I'll start with the two sequences, because every residue number that follows counts along them. The target was a DivIVA domain-containing protein from Nocardia cyriacigeorgica, possibly just one domain of it. The binder was a 63-residue minibinder.

Target sequence: MLAPADVHRMRFTPAPLEQRGYHVEEVDAFLDLVAATLAHDGPGSLTVDDVRAVRFTVARLGVRGYQRDEVDAFLDLVVTALQQPVGLR

Starting binder sequence: SLEEEIEKLKKEIIKEAKRKGVSARRYLTIMRIMEMVMKFPSKEVRIEALKKLLRRLESLPPQ

Predicted complex (target, then binder):
């Protein structure tokens, strides 16, 4: 099962400066909530709908963001994990 | 078998990442996600997750 440690070990590739990736701090903050949810901590009670609805600001031109496809692929995994029965997470 | 499908999908993901020309750094991220997929206990869940990963790679512009 996906564990809080797995979330903390994720390293997304910076997008090239000519591409606008996802805002780094917004992604990192959301992933803190994901890790807390997987650990069953109080402030991190994300639902499948919350993860599907999240929208990150794209970084300004010339500011490094995360590769959007990598973040999106990881969020698919988070949705899958949240869809599992709580005892199987 | 489900085991055979899982191995086929893993090979397809590796092949597609190479075909797109992703950097070594991005390849490591893809492999990390795949490793995490393998932690799900249900083989059908693993297959569905691997298919989603493959579809995202297929949609990626050539690198």
């Amino acid at each position: 099962m996906l564990a809080p440690a797995d979330v903390h070990r994720m390293r997304f590739t910076p997008a090239p400066l000519e591409q606008r990736g996802y805002h780094v701090e917004e992604v990192d903050a959301f992933l803190d909530l994901v890790a807390a949810t997987l650990a069953h901590d109080g402030p991190g009670s994300l639902t499948v709908d919350d993860v599907r609805a999240v929208r990150f600001t794209v970084a300004r031109l010339g500011v490094r963001g995360y590769q959007r496809d990598e973040v999106d692929a990881f969020l698919d995994l988070v949705v899958t994990a949240l869809q599992q029965p709580v005892g199987l997470r | 078998s489900l085991e055979e499908e899982i191995e086929k999908l893993k090979k397809e993901i590796i092949k597609e990442a190479k075909r797109k020309g992703v950097s070594a750094r991005r390849y490591l991220t893809i492999m990390r996600i795949m490793e995490m997929v393998m932690k799900f206990p249900s083989k059908e869940v693993r297959i569905e997750a691997l298919k989603k990963l493959l579809r995202r790679l297929e949609s990626l512009p050539p690198q």

The site had two characters. One was greasy: the target's M10, A73, F74 and L77, with L2 nearby and T80 and A81 further along. The other was acidic: D6 on one side, and D69, E70, D72 and D76 on the other. Two basic residues, R9 and R11, sat among them.

The starting binder met this surface mostly with its second helix. I33, M36 and V37 covered the greasy part. R26 paired with the target's D69 and E70, K39 with D6, and R56, from the third helix, with D72 and D76. T29 hydrogen-bonded to the backbone of the target's R11, and F40, in the loop after the helix, lay against M1, T80, A81 and Q84.

One caution covers everything that follows: the structures and the effects on binding all came from a prediction model, so they are reasonable guesses and not measurements.

Each mutant was compared with the baseline, meaning the best design up to that point.

### I33→L

In silico, the I33→L mutant's affinity improved over the baseline, so L33 was carried forward. This residue sat mid-helix, facing the greasy patch. Isoleucine had packed against the target's M10, A73 and L77; leucine kept M10 and L77 and exchanged A73 for F74. Nearby, the binder's K39 now also packed on D6, while F40 let go of M1. Both side chains are apolar and equal in size, so the gain probably reflected a better fit of leucine's shape.

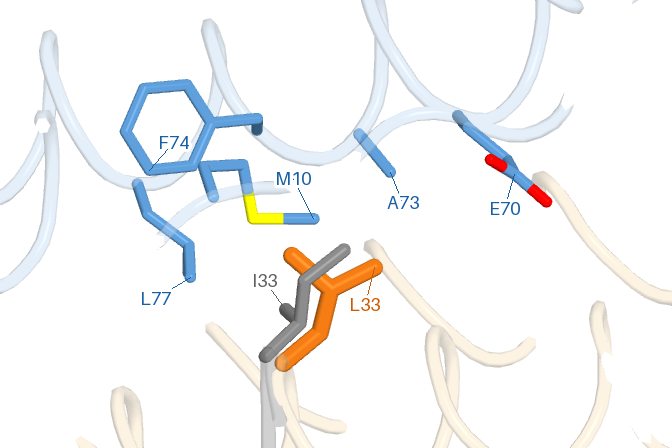
Close-up of I33→L, with the old side chain in gray, the new one in orange and the target's M10, E70, A73, F74 and L77 in blue. In every panel, a dashed line is a polar contact in that particular model; some don't hold up in repeat predictions, and the text doesn't count them.

### V37→A

By prediction, the V37→A mutant would bind the target more strongly than the baseline, and A37 was kept. V37 sat one turn along from L33 and had packed on the target's L77. Alanine, much smaller, only grazed it. Meanwhile the binder's L33 added A73 to its contacts and F40 regained M1. The trimmed side chain may have left its neighbors room to settle, though the contacts alone don't prove that.

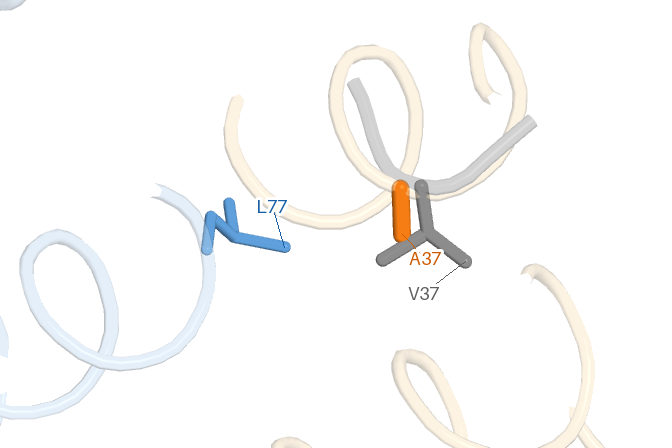
Close-up of V37→A beside the target's L77.

### L33→V with K39→Y

After L33→V and K39→Y, the binder was predicted to hold on to the target far more loosely than the baseline did. The baseline therefore kept L33 and K39. L33 had touched M10, A73, F74 and L77 of the target; the shorter valine reached only A73 and L77. At the end of the helix, Y39 kept the backbone hydrogen bond with M1 and still packed on M1 and D6, but the salt bridge to D6 was gone. Lost greasy contact and lost charge pairing could both have contributed, and the pair can't be separated.

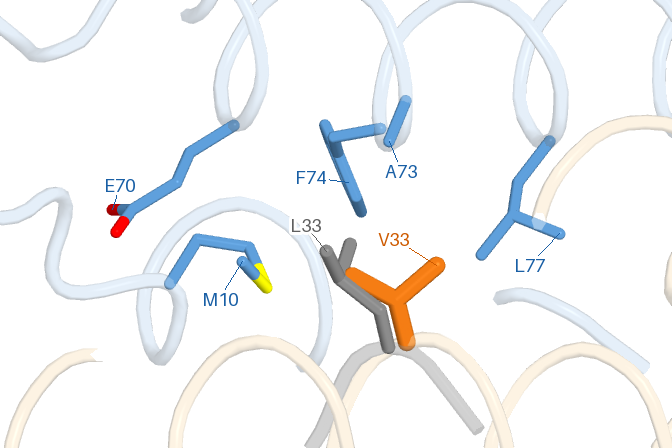
Close-up of L33→V with the target's M10, E70, A73, F74 and L77.

### F40→E with L60→Y

In simulations of the complex with the target, the F40→E, L60→Y mutant was predicted to bind far less favorably than the baseline, which stayed as it was. F40 had packed on the target's M1, L2, T80 and A81. Glutamate kept only T80. Residue 60, in the loop near the binder's far end, packed on D69 as either leucine or tyrosine. Elsewhere, R25 lost its hydrogen bond to the backbone of R11, and R26 its packing on Q67. A likely factor was the swap of a large aromatic ring for a charged chain on a mostly uncharged patch, though L60→Y came along with it.

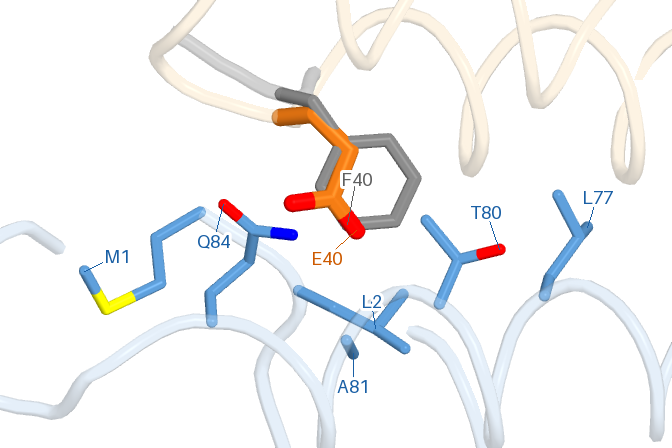
Close-up of F40→E with the target's M1, L2, L77, T80, A81 and Q84.

### R25→E with K39→Q

Predicted binding of this binder to the target, given R25→E and K39→Q, rose above the baseline's. E25 and Q39 both went forward. On paper, the edits gave up quite a lot. R25, near the start of the second helix, had hydrogen-bonded to the backbone of the target's R11 and F12; E25 kept only the packing on T13. K39 had a salt bridge with D6, and Q39 did not, though it kept the backbone hydrogen bond with M1 and the packing there. But K39 had also sat close to the target's R9, positive against positive. Removing that repulsion may have helped. Which edit mattered more remained open.

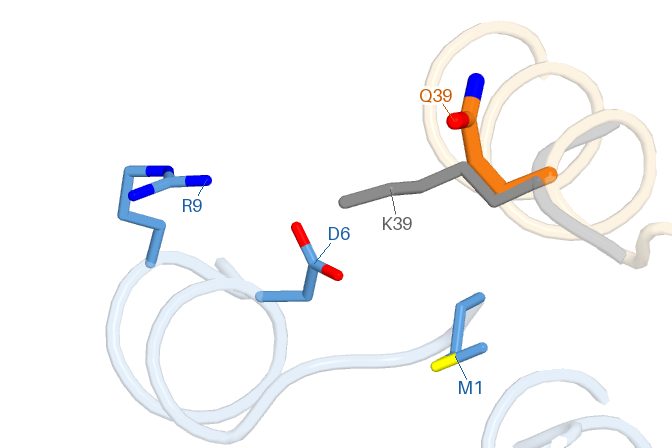
Close-up of K39→Q with the target's M1, D6 and R9.

### T29→E

In silico, the T29→E mutant's affinity declined sharply relative to the baseline, and T29 stayed. In the baseline, threonine's side chain hydrogen-bonded to the backbone of R11 and packed on the target's E70. With glutamate there, the model could not settle on a placement for the binder, so there were no new contacts to read. The simplest inference is charge: E29 would have brought a negative group up to E70, itself negative.

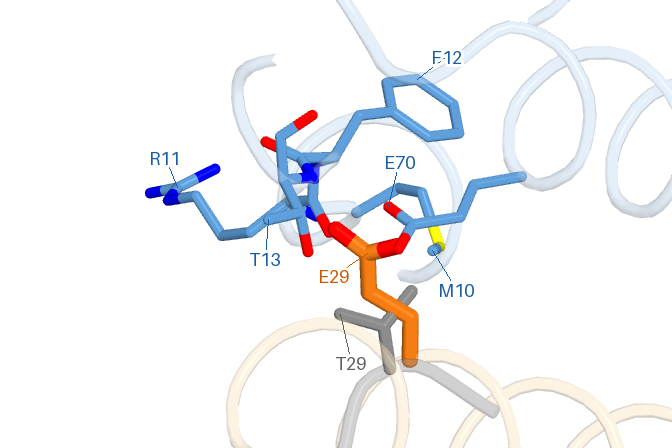
Close-up of T29→E, laid onto the earlier design's pose, with the target's M10, R11, F12, T13 and E70.

### A49→I with L53→N

It seems that the A49→I, L53→N mutant would be expected to bind the target far less strongly than the baseline, so both edits were dropped. These residues sat on the third helix, at the margin of the interface, where A49 just brushed the target's L77 and L53 just brushed A73. In the mutant the whole binder shifted. I49 now packed on the target's own L33, and N53 lightly touched A29. The binder's L33 lost L77, V45 lost Q84 and K52 lost D76. The larger isoleucine may have pushed the helix into its new position, but L53→N changed at the same time.

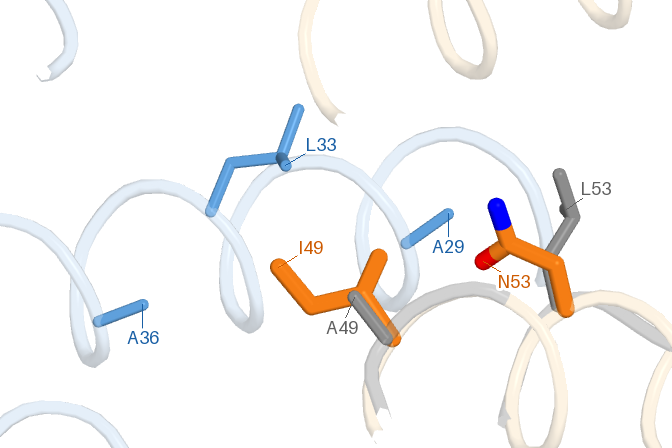
Close-up of A49→I and L53→N, with the old binder laid onto the new pose and the target's A29, L33 and A36 drawn.

### R32→F with M36→L

After R32→F and M36→L, the binder was predicted to hold on to the target more tightly than the baseline did, and the baseline took up both edits. R32, on the second helix, had made no lasting contact with the target. F32 packed on R9 and M10. One turn along, L36 kept M36's contacts with L2, D6, F74 and L77 but gave up M10. The binder's L33 also lost L77. A large aromatic ring that could cover M10 probably suited this spot better than an idle positive charge, although the share due to M36→L was not isolated.

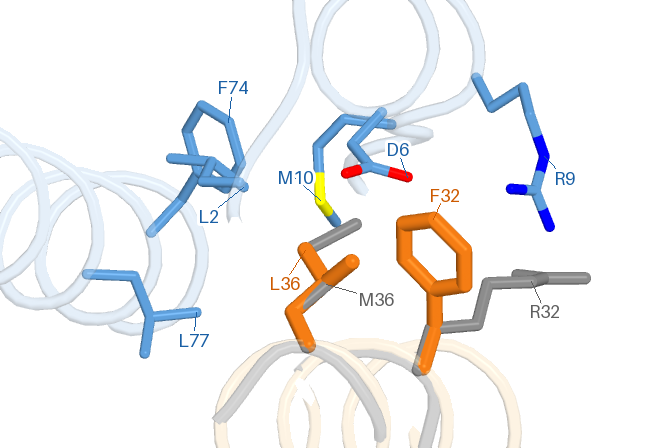
Close-up of M36→L and R32→F with the target's L2, D6, R9, M10, F74 and L77.

### P41→V

In simulations of the complex with the target, the P41→V mutant was predicted to bind far less favorably than the baseline, and P41 remained. This residue sat in the loop just after F40 and made only glancing contact with the target's M1. With valine, the model found no placement it could trust. So slight a contact doesn't explain so large an effect, and I would leave the cause open.

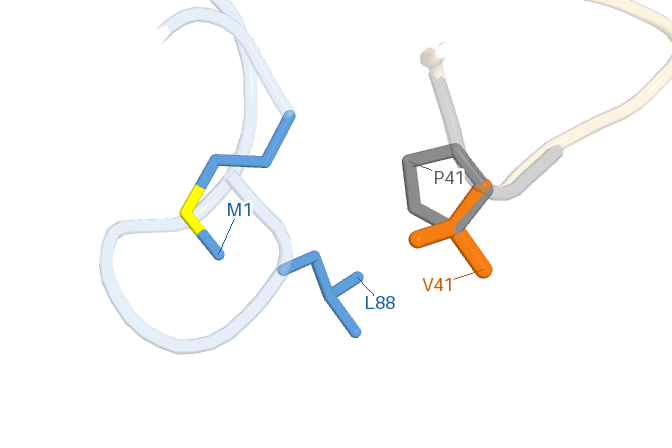
Close-up of P41→V with the target's M1 and L88.

### T29→N with L33→K

Predicted binding of this binder to the target, given T29→N and L33→K, dropped far below the baseline's, and neither edit was kept. T29 had its hydrogen bond to the backbone of R11 and its packing on E70; L33 packed on the target's M10, A73 and F74. The mutant gave no dependable pose, so every one of those contacts was in doubt. Lysine's charge was probably a poor match for that greasy surface, but asparagine at 29 could have done harm as well.

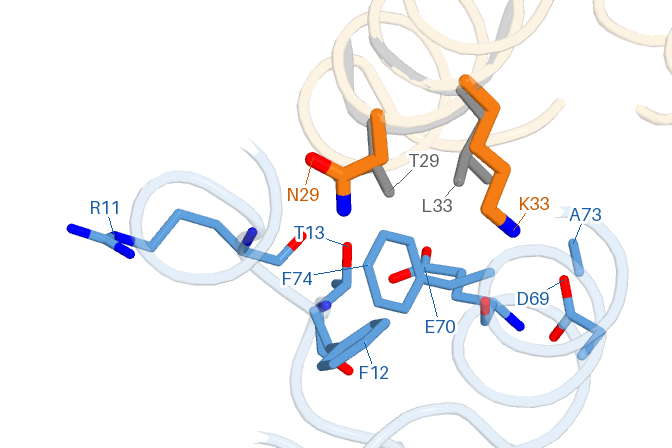
Close-up of L33→K and T29→N, laid onto the earlier design's pose, with the target's R11, F12, T13, D69, E70, A73 and F74.

### E48→S

In silico, the E48→S mutant's affinity was on par with the baseline, which kept E48. Residue 48 was on the third helix and had no lasting contact with the target, either as glutamate or as serine. Losing a negative charge there made no visible difference to the interface, which fits the level result.

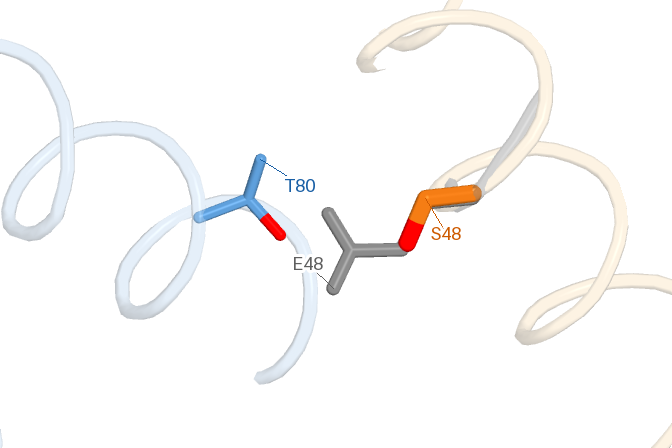
Close-up of E48→S with the target's T80.

### R26→H with Q39→K

By prediction, the R26→H, Q39→K mutant would bind the target far less strongly than the baseline, so R26 and Q39 stayed. R26 had packed on T13 and Q67 and formed salt bridges with the target's D69 and E70. H26 packed on Q67 and E70 and made a hydrogen bond to D69, but the salt bridges and the T13 contact were gone. K39, for its part, gained a salt bridge with D6 and a side-chain hydrogen bond to the backbone of M1. Those additions did not rescue the mutant. Histidine is mostly uncharged at neutral pH, so weaker pairing with two acids may have been part of the cost.

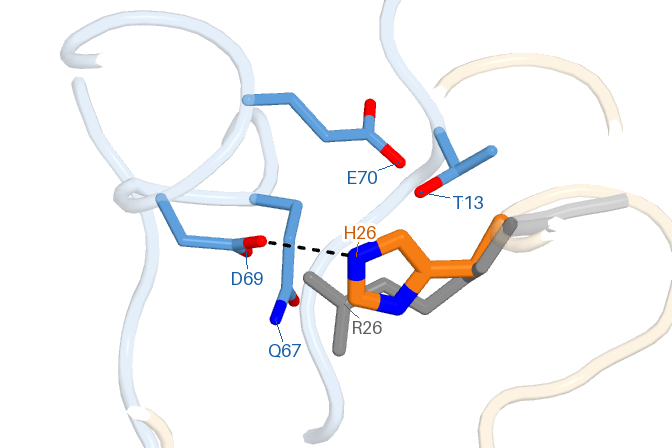
Close-up of R26→H with the target's T13, Q67, D69 and E70.

### L33→I with Q39→N

After L33→I and Q39→N, the binder was predicted to hold on to the target about as tightly as the baseline did. The baseline was left unchanged. I33 packed on M10, A73 and L77 of the target, where L33 had covered M10, A73 and F74. N39 kept the backbone hydrogen bond with M1 but lost the packing on it. L36 let go of L2, and F40 of Q84. Both edits were conservative, one apolar for apolar and one amide for amide, which may be why so little changed overall.

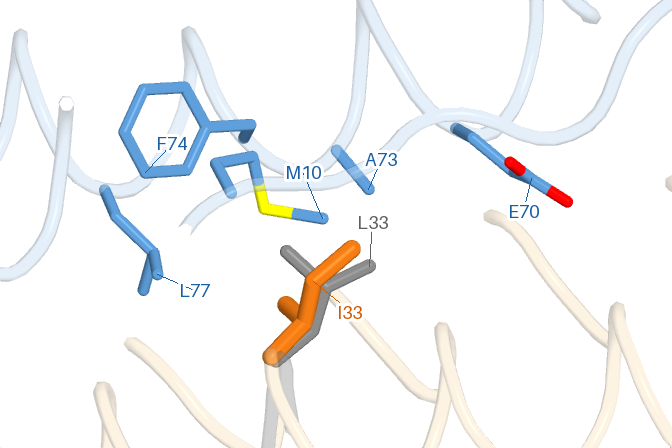
Close-up of L33→I with the target's M10, E70, A73, F74 and L77.

### L36→F with V45→F

In simulations of the complex with the target, the L36→F, V45→F mutant was predicted to bind less favorably than the baseline, so L36 and V45 were retained. Locally, contacts multiplied. F36 kept L2, F74 and L77 and added the target's V7 and L38, though it lost D6. F45, on the third helix, reached T80, Q83, Q84 and P85, where V45 had touched only Q84. But L33 lost A73, Q39 lost its packing on M1, and R56 lost its salt bridge with D72. Perhaps the bulk of two added rings came at the neighbors' expense.

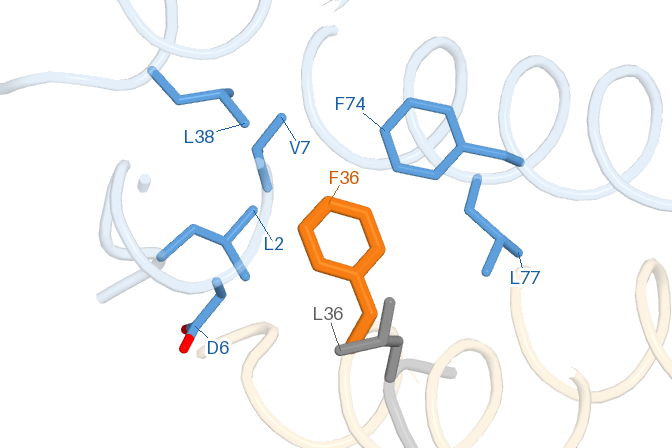
Close-up of L36→F with the target's L2, D6, V7, L38, F74 and L77.

### E25→Y with F40→D

Predicted binding of this binder to the target, given E25→Y and F40→D, dropped far below the baseline's, and both edits were set aside. E25 had packed on the target's T13, and F40 on T80, A81 and Q84. The model offered no reliable pose for the mutant. Aspartate at 40, like the glutamate tried there earlier, replaced an aromatic ring with a negative charge, and that may well have hurt. Tyrosine at 25 can't be cleared, though.

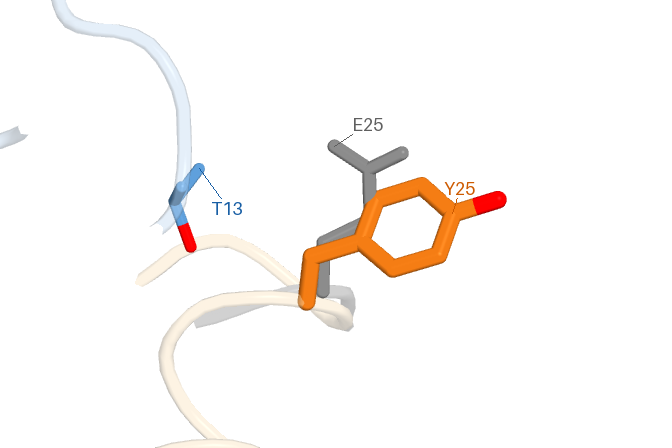
Close-up of E25→Y, laid onto the earlier design's pose, with the target's T13.

### E25→P with P41→T

In silico, the E25→P, P41→T mutant's affinity declined relative to the baseline, and E25 and P41 were kept. P25 only skimmed T13, where E25 had packed on it. T41 exchanged a faint touch on the target's M1 for an equally faint one on L88. These were small differences, and they don't really explain the decline or say which edit caused it.

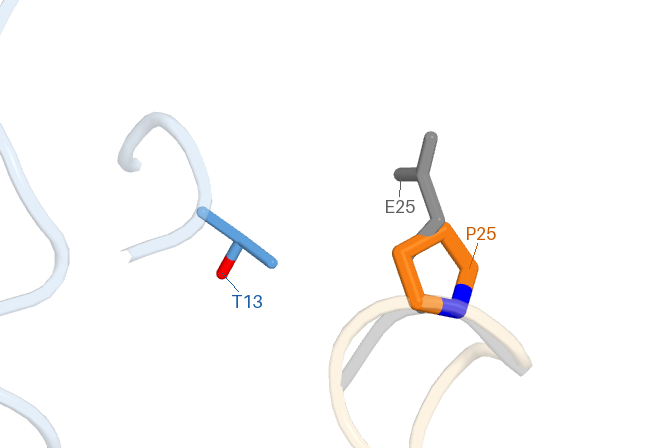
Close-up of E25→P with the target's T13.

### S42→E

It seems that the S42→E mutant would be expected to bind the target about as strongly as the baseline, in which S42 stayed. Residue 42 lay in the loop leading to the third helix, and neither serine nor glutamate made lasting contact with the target. A new negative charge that far from the surface apparently had little to act on.

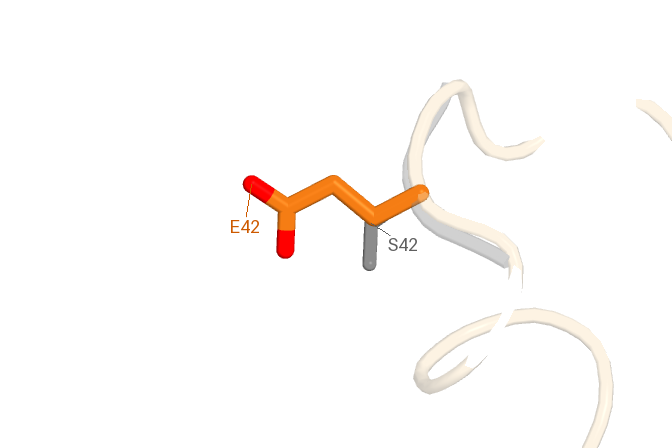
Close-up of S42→E, with no target residue close enough to be drawn.

### R26→H with F32→T

After R26→H and F32→T, the binder was predicted to hold on to the target more loosely than the baseline did, so R26 and F32 stayed. H26 again hydrogen-bonded to D69 and packed on Q67 and E70, without arginine's salt bridges or its contact with T13. T32 barely reached R9 and M10, where F32 had packed on both. Q39 picked up side-chain hydrogen bonds to D6 and to the backbone of M1, evidently not enough to compensate. A small side chain in place of a large ring was a plausible part of the loss, alongside the change at 26.

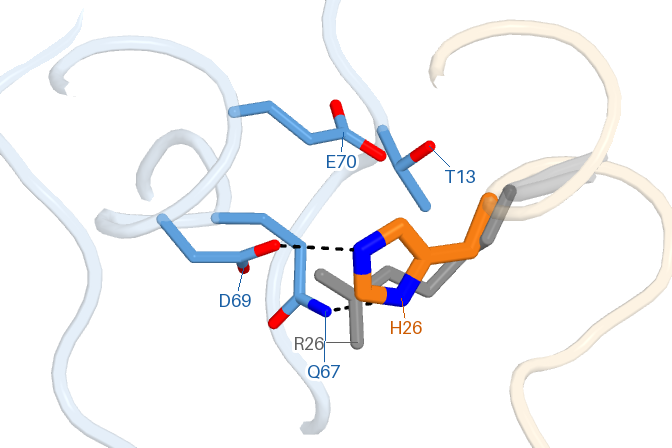
Close-up of R26→H with the target's T13, Q67, D69 and E70.

### The final design

The overall best was the baseline that came out of R32→F with M36→L. Relative to the start it carried R25→E, R32→F, I33→L, M36→L, V37→A and K39→Q, and it was predicted to bind far more strongly than the starting design.

Final binder sequence: SLEEEIEKLKKEIIKEAKRKGVSAERYLTIMFLMELAMQFPSKEVRIEALKKLLRRLESLPPQ

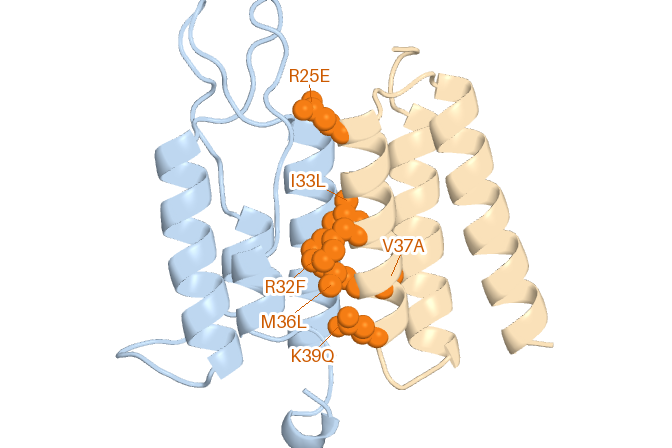
The whole final complex, with the target in pale blue, the binder in pale orange and the side chains that differ from the start as orange spheres.

### What this target wants from a binder

The predictions favored a second helix with a greasy face. Position 33 wanted a branched apolar residue that fills the space over the target's M10, A73 and F74. Leucine did best in the direct comparison, isoleucine came close later, and valine and lysine both appeared in mutants that fell far behind. Position 36 favored leucine over the bulkier phenylalanine, though each arrived with a partner. Position 37 favored small alanine. Position 32 favored phenylalanine over arginine or threonine, again with other edits alongside.

Around that face, polar residues had particular jobs. Arginine at 26 suited the acidic pair D69 and E70, and histidine there was in two mutants predicted to be weaker. Threonine at 29 suited the backbone of R11 and the nearness of E70; glutamate was clearly disfavored. At 39, next to both D6 and R9, an uncharged amide looked safer than lysine. At 25, glutamate was the best seen, but never tested alone.

In the loop, the predictions favored an aromatic residue at 40 and warned against acids there. They also favored proline at 41, for reasons the contacts don't show. On the third helix, R56 kept its salt bridges with D72 and D76 in the final design but was never varied, and bulk added at 45 or 49 came with losses. Positions 42 and 48, away from the target, tolerated change.

So the advice, as far as predictions go, is to keep the center apolar and well fitted, place positive charge where the acids are, and keep negative charge away from E70 and from the patch under F40.